Designing a nanobody against a bacterial Mrr-like domain

The target is a bacterial restriction system protein containing an Mrr-like N-terminal domain.

Target sequence, possibly one domain of the protein: MNSKPNRITESKIGIAALRIMASRPSGEATVHRIKKEMPNYVNLTSEDREQSETRPNEEMWEQQVRNLKSHAATEGNIFCEGFADTPRKGVYKITTAGRSHLRGMGY

Starting nanobody, numbered sequentially like the target: QVQLVESGGGLVQAGDSLRLSCAASGRTSSINVMGWFRQAPGKERERVASIDLREGLTDYADSVKGRFTISRDNAKRTLYLQMNTLKPEDTAVYYCAAWAGGGKIYWGQGTQVTVSS

Folding the sequences together gives this model.
């Protein structure tokens, strides 16, 4: 959980990840692609771009993309809520519930 | 407010079929998707199947594709899960879920399915 001011929330990262998955014809996106496209979907601050706490060649927001899956048991998480699946390692796929959720948000 | 009540669970042998039902009541007009989750002892809850109530599109966890079929009867406000070729690893409490607008998810209390070898 990131509690620092001016950092993007995991919830917003999750919604952006769903939008990236939905943009793919298959509904699947690799974690690598999600990271590559994330800056086009969210506003990242200088605090978001600080070095990852866990990896020297990552920024904090990239850690949060990886944390989507590691936090899959947490209420509100896109995997916990059934909005996405992990069909194989390193790949996220939006579900019908996830597509309906984005539509309700205006995406 | 939506209430979901599952039924149809029980003890069966490997290879058997079983049909679960989920009756929905209350303010169901806001429900866009319904589905089934399951939770085996000591494991995280996992999504099994879901159906988009507007378009009828379904999706399934890989572990159940080809064996389970989700469907619904709009007139009776009932969701079904037809489970064929059951395996011991399908043993779990099965929960009905309904996704409403605004990110709200309603849950049933669950029905036990036990598959003996």
């Amino acid at each position: 959980m990131n509690s620092k001011p001016n950092r993007i929330t995991e919830s917003k990262i999750g919604i952006a990840a769903l939008r990236i998955m939905a943009s793919r014809p298959s509904g699947e996106a690799t974690v690598h692609r999600i990271k590559k496209e994330m800056p086009n979907y969210v506003n990242l601050t200088s605090e978001d771009r600080e070095q990852s706490e866990t990896r020297p060649n990552e920024e904090m927001w990239e850690q949060q993309v990886r944390n989507l899956k590691s936090h899959a048991a947490t209420e509100g998480n896109i995997f916990c809520e059934g909005f996405a699946d992990t069909p194989r390692k390193g790949v996220y796929k939006i579900t019908t519930a996830g597509r309906s959720h984005l539509r309700g948000m205006g995406y | 407010q939506v209430q979901l009540v599952e039924s149809g669970g029980g003890l069966v042998q490997a290879g058997d079929s079983l049909r679960l039902s989920c009756a929905a009541s209350g303010r169901t007009s806001s429900i866009n998707v319904m589905g089934w989750f399951r939770q085996a002892p000591g494991k995280e809850r996992e999504r099994v199947a879901s159906i988009d109530l507007r378009e009828g599109l379904t999706d399934y966890a890989d572990s159940v594709k080809g064996r389970f079929t989700i469907s619904r009867d709009n007139a009776k406000r009932t969701l079904y899960l037809q489970m064929n070729t059951l395996k011991p690893e399908d043993t779990a409490v099965y929960y009905c879920a309904a996704w409403a607008g605004g990110g709200k998810i309603y849950w049933g209390q669950g029905t036990q399915v036990t598959v003996s070898s």

Every structure and binding outcome here comes from prediction, not measurement.

1. What is the predicted binding consequence of changing the nanobody's N to S at position 32 and L to F at position 57? Decline, and a large one. Its N32 in CDR1 only grazes target S100, and its L57 in CDR2 only grazes target T96, yet the variant has no reliable pose. Such faint contacts do not explain the loss, and the starting sequence remains the working design.

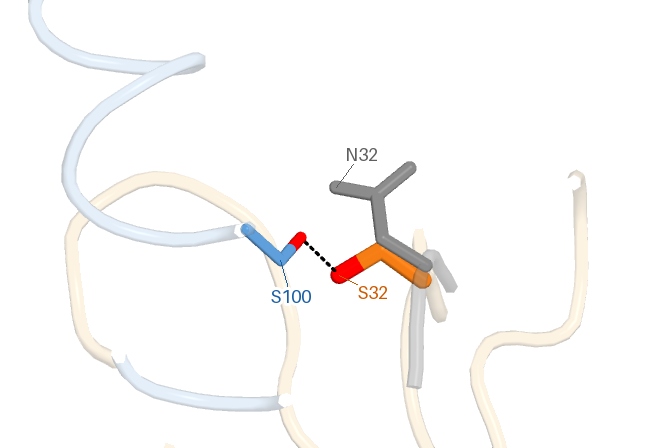
N to S at position 32 is shown near target S100, with the old side chain gray, the new one orange and target residues blue. Throughout, dashed lines are the polar contacts of just the one model drawn; the text counts only contacts that most of the models share.

2. With L to A at position 57 and T to I at position 58, is the nanobody predicted to bind more strongly than the working design? No, more weakly. Both CDR2 positions brush target T96 before and after, so the contacts offer no explanation. Neither substitution is kept.

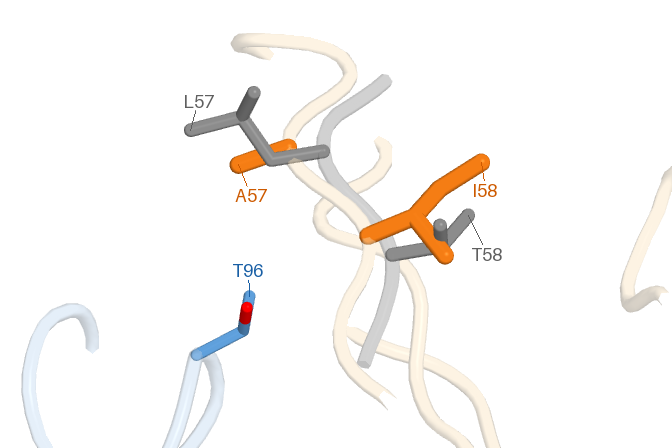
L to A at position 57 and T to I at position 58 are shown with target T96.

3. Is a variant with L to A at position 57 and D to N at position 59 expected to bind worse? Yes, much worse, and it is dropped. The nanobody's D59, in CDR2, packs against target T95 and T96 and hydrogen-bonds to the backbone and side chain of T96. The variant cannot be placed with confidence. Since A57 still allowed a pose in round 2, suspicion falls on N59, which trades a charged, hydrogen-bond-accepting oxygen for a neutral donor group.

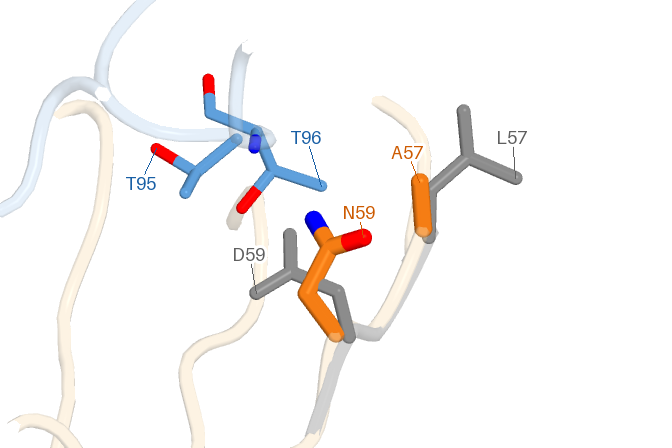
D to N at position 59 and L to A at position 57 are laid onto the earlier pose beside target T95 and T96.

4. Which way does predicted affinity move with L to N at position 57 and D to F at position 59? Sharply downward, with no dependable pose, so both are discarded. A phenyl ring cannot make the hydrogen bonds that the nanobody's D59 forms with target T96. That probably matters more than the light touch at position 57, though the substitutions are not tested separately.

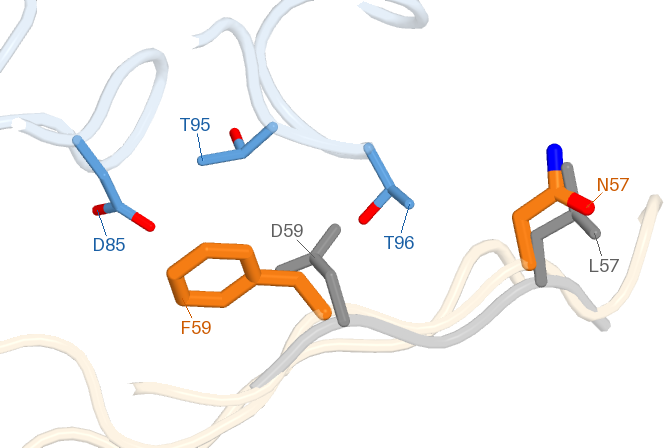
D to F at position 59 and L to N at position 57 are laid onto the earlier pose near target D85, T95 and T96.

5. What verdict describes the predicted effect on binding of D to S at position 59 and I to F at position 105? Decline, a steep one. The modelled complex becomes uncertain and the pair is set aside. Serine may be too short to reach target T96 as aspartate does, while phenylalanine may be too bulky where the nanobody's I105, in CDR3, rests against target E81.

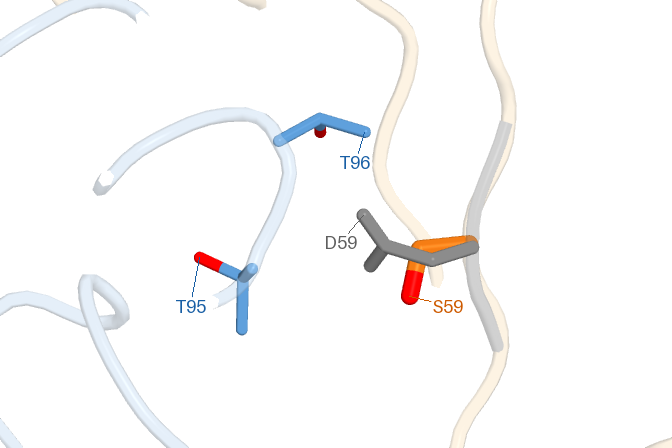
D to S at position 59 is laid onto the earlier pose beside target T95 and T96.

6. Do R to F at position 54 and D to V at position 59 make a stronger predicted binder? No, a far weaker one, with no trustworthy pose, and it is dropped. The nanobody's R54, in CDR2, lies near target R103, so removing its positive charge could ease repulsion. Any such relief may be outweighed by valine's inability to hydrogen-bond with target T96 through its side chain.

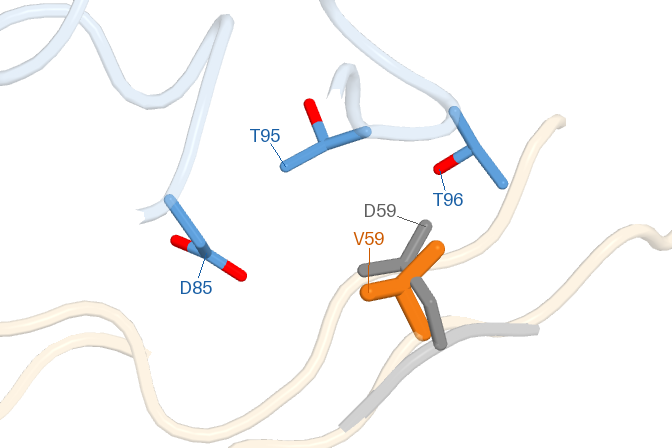
D to V at position 59 is laid onto the earlier pose near target D85, T95 and T96.

7. Is binding expected to worsen with V to F at position 33 and R to Q at position 54? Yes, greatly, so neither is kept. The nanobody's V33, in CDR1, sits against A97 on a target helix, where a large ring may not fit. Glutamine removes the like charge near target R103, but the variant has no convincing pose, and either substitution could be responsible.

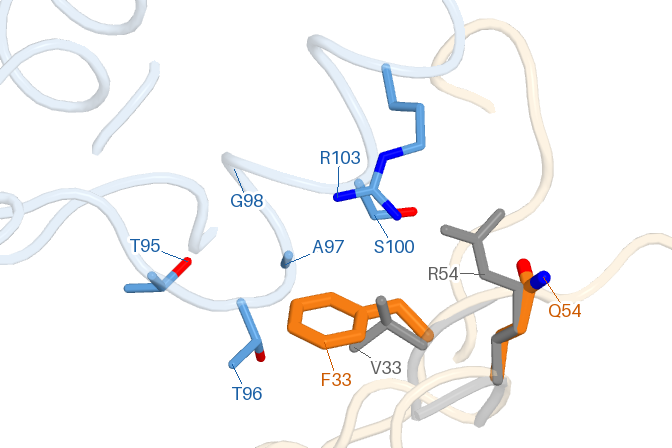
V to F at position 33 and R to Q at position 54 are laid onto the earlier pose near target T96, A97, S100 and R103.

8. Where does predicted affinity go with S to H at position 50 and E to D at position 55? Far downward; no clear pose emerges, and the pair is dropped. In CDR2, the nanobody's S50 hydrogen-bonds to target T96, while its E55 makes no lasting contact. Position 50 is the likelier cause, since a rigid histidine ring may fit poorly there.

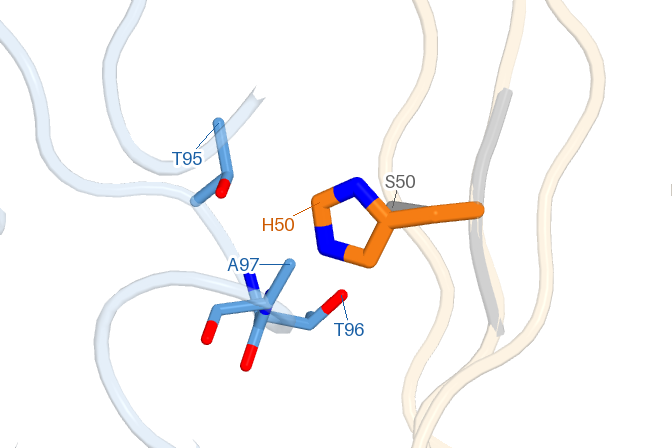
S to H at position 50 is laid onto the earlier pose beside target T95, T96 and A97.

9. What do D to Q at position 59 and G to D at position 103 do to predicted binding? Decline. The nanobody adopts a different pose, in which its Q59 packs against target M105 and Y107 and hydrogen-bonds to Y107 and the M105 backbone. In CDR3, G103 had skimmed target H101, whereas D103 has no steady partner. The new contacts apparently do not make up for leaving target T96, and the working design stands.

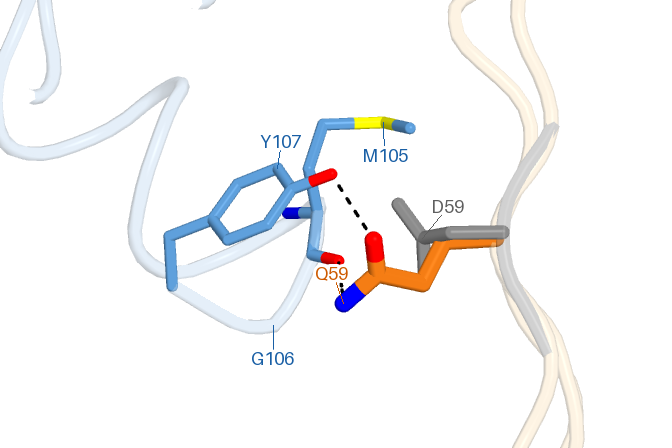
D to Q at position 59 is shown near target M105, G106 and Y107, with the old binder laid onto the new pose.

10. Is the variant with R to F at position 54 and W to F at position 99 a stronger binder in the model? No, far weaker, and it is discarded for having no credible pose. The nanobody's W99, in CDR3, packs against target F83 and A97 and hydrogen-bonds to the backbone of target E81. Phenylalanine is smaller and lacks the ring NH, a plausible cause, although F54 also appeared in the loss of round 6.

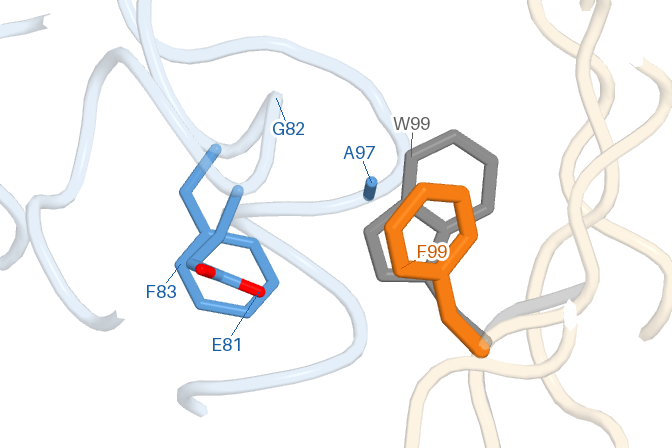
W to F at position 99 is laid onto the earlier pose near target E81, G82, F83 and A97.

11. Are D to S at position 52 and W to R at position 99 predicted to weaken binding? Yes, severely; the pose becomes unreliable and both are dropped. Arginine can donate hydrogen bonds but probably cannot match tryptophan's broad packing against target F83 and A97. The nanobody's D52, in CDR2, only skims target T96 here, but its loss may contribute.

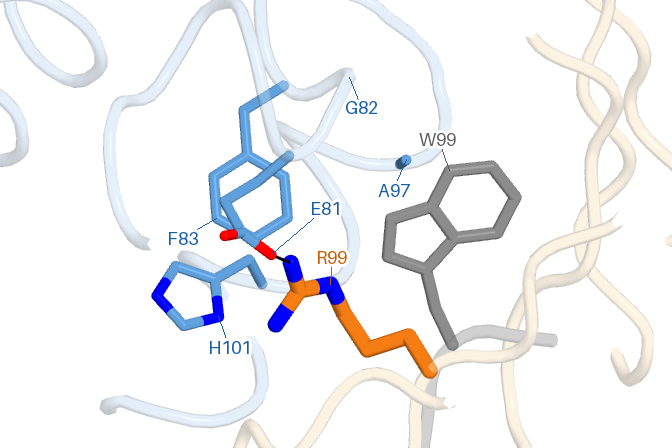
W to R at position 99 is shown with target E81, G82, F83, A97 and H101.

12. In which direction does predicted affinity shift with L to Q at position 57 and D to S at position 59? Steeply downward, with no settled pose, so nothing is carried forward. S59 fares as it did in round 5, now with a different companion substitution. This strengthens the inference that target T96 needs the nanobody's aspartate.

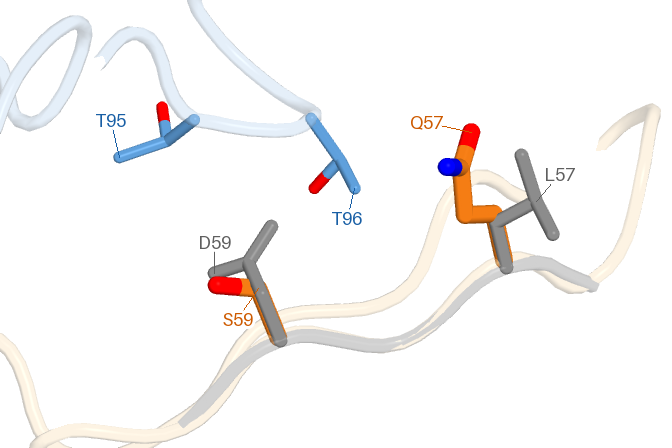
D to S at position 59 and L to Q at position 57 are laid onto the earlier pose beside target T95 and T96.

13. Which word sums up the predicted binding effect of S to D at position 29 and E to K at position 55? Improvement, and both enter the working design. Position 29, in CDR1, has no steady target contact either way. The nanobody's K55 now comes near the like-charged target R103, and its framework R45 loses a hydrogen bond to the backbone of target C80. These contacts do not explain the gain.

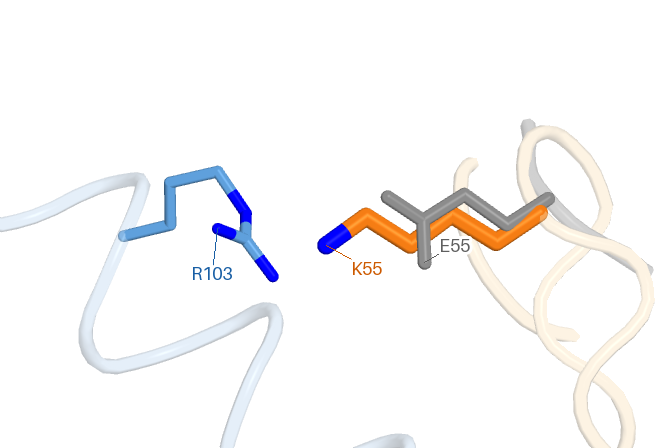
E to K at position 55 is shown with target R103.

14. Do S to M at position 50 and G to N at position 103 give stronger predicted binding than the new working design? Yes, stronger, and both are kept. The nanobody's S50 by now only grazes target T96, whereas flexible, nonpolar M50 packs against target T95, T96 and A97. Its N103 hydrogen-bonds to target H101, which glycine only brushed. Either could supply the gain. Elsewhere, the nanobody's K55 gains packing against target R103, while its F37 stops packing against target G82, and its D59 against target T95 and T96.

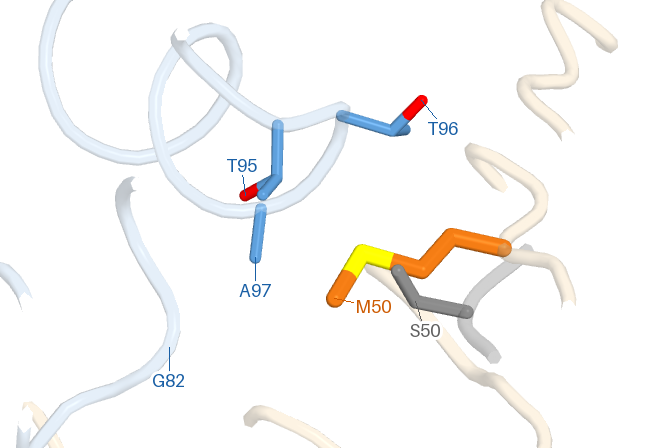
S to M at position 50 is shown with target G82, T95, T96 and A97.

15. Is the nanobody expected to bind worse with W to F at position 99 and N to G at position 103? Yes, far worse, with no reliable pose, and the variant is dropped. The substitutions remove the groups that hydrogen-bond to the target's E81 backbone and H101. Earlier working designs held a pose with G103, so losing tryptophan is probably the larger problem.

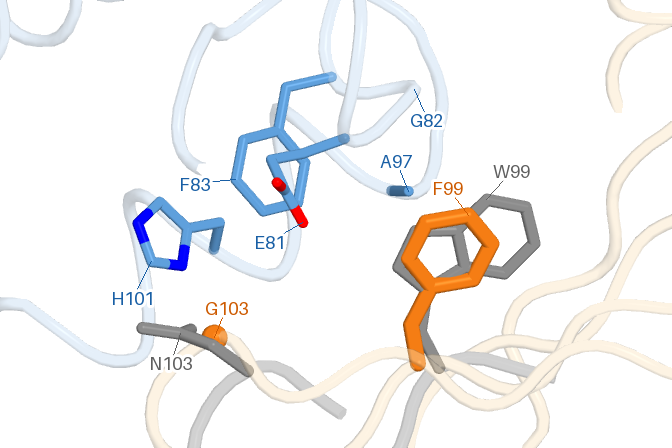
W to F at position 99 and N to G at position 103 are shown with target E81, G82, F83, A97 and H101.

16. Which way does predicted affinity go with V to I at position 33 and D to N at position 52? Sharply downward; the pose is uncertain and neither is kept. In the working design, the nanobody's D52 now forms a salt bridge with target R103, which neutral asparagine cannot do. Its V33 packs against target T96 and A97, where even one extra carbon might crowd the helix.

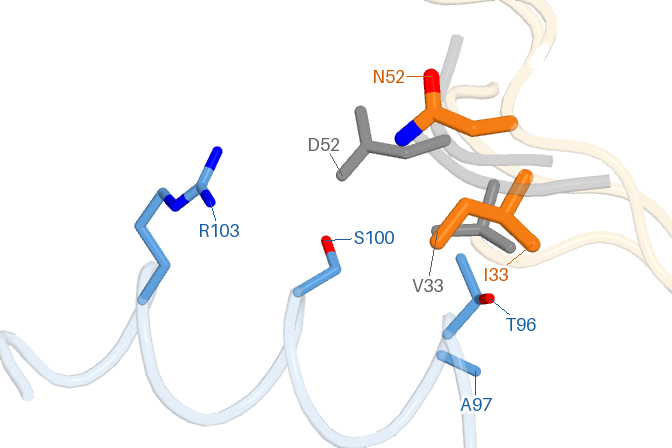
V to I at position 33 and D to N at position 52 are shown with target T96, A97, S100 and R103.

17. What is the predicted binding consequence of D to I at position 52 and D to E at position 59? Decline, and a large one, so both are discarded. No dependable pose remains. Isoleucine cannot form the salt bridge with target R103, and glutamate, though still charged, may be too long for aspartate's hydrogen bonds with target T96.

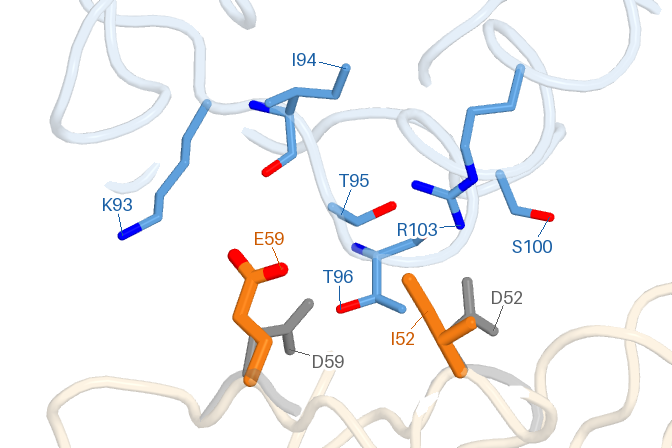
D to E at position 59 and D to I at position 52 are laid onto the earlier pose near target T95, T96 and R103.

18. Is a variant with N to L at position 32 and I to L at position 105 predicted to be a stronger binder? Yes, stronger, and it becomes the working design. The nanobody's L32 still only grazes target S100, and its L105 packs against target E81 as isoleucine did. Its framework E44 gains a salt bridge with target K69, perhaps through a small shift in fit, but neither substitution can be credited alone.

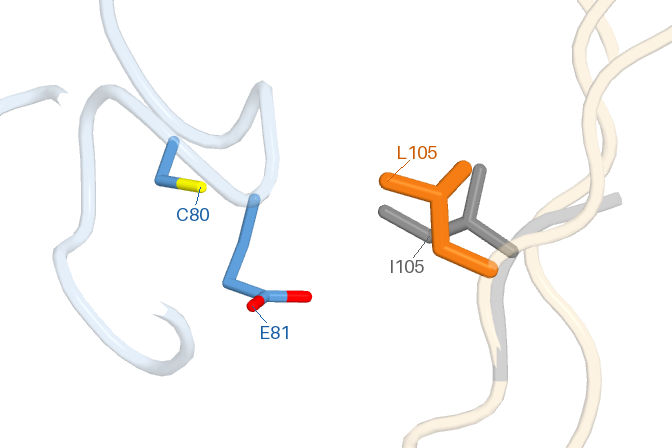
I to L at position 105 is shown with target C80 and E81.

19. Is binding expected to suffer with D to S at position 52 and K to Y at position 55? Yes, greatly; the variant has no convincing pose and is dropped. The nanobody's D52 forms a salt bridge with target R103, and its K55 packs against that arginine despite their like charges. Tyrosine would remove the repulsion, but serine gives up the salt bridge, which may matter more.

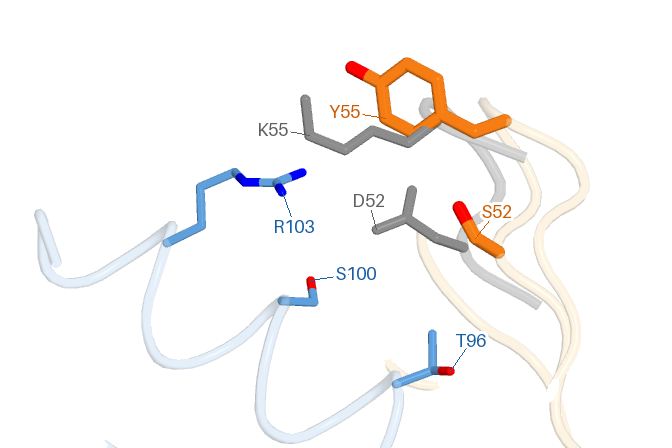
D to S at position 52 and K to Y at position 55 are shown with target T96, S100 and R103.

The best design comes from round 18 and carries D29, L32, M50, K55, N103 and L105. It has a confidently modelled interface and is predicted to bind far better than the starting nanobody.

Final sequence: QVQLVESGGGLVQAGDSLRLSCAASGRTDSILVMGWFRQAPGKERERVAMIDLRKGLTDYADSVKGRFTISRDNAKRTLYLQMNTLKPEDTAVYYCAAWAGGNKLYWGQGTQVTVSS

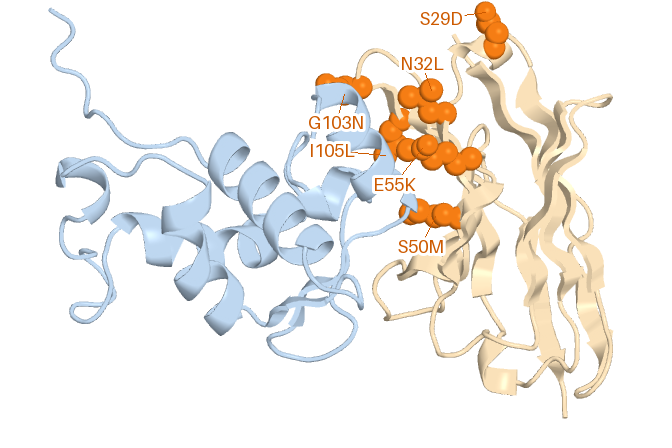
The final complex shows the target in pale blue and the nanobody in pale orange, with side chains that differ from the start as orange spheres.

What does this target want from a binder? Because substitutions come in pairs, each position's role is an inference. The predictions favor an interface centered on target T95, T96 and A97, with the nanobody supplying aspartate at 59 to hydrogen-bond to T96, flexible methionine at 50 and compact valine at 33. They favor tryptophan at 99, reaching target A97 and the E81 backbone, with leucine at 105 against E81 and asparagine at 103 to hydrogen-bond to target H101. Salt bridges complete the modelled interface: the nanobody's D52 with target R103, its E44 with target K69, and its R47 with target D85.

The predictions argue against replacing the nanobody's D59, W99 or D52, even with close relatives, and more tentatively against larger residues at 33 or histidine at 50. Nearby like charges need not be avoided at all costs, since the best design keeps its K55 beside target R103 and its R47 and K65 near target K93.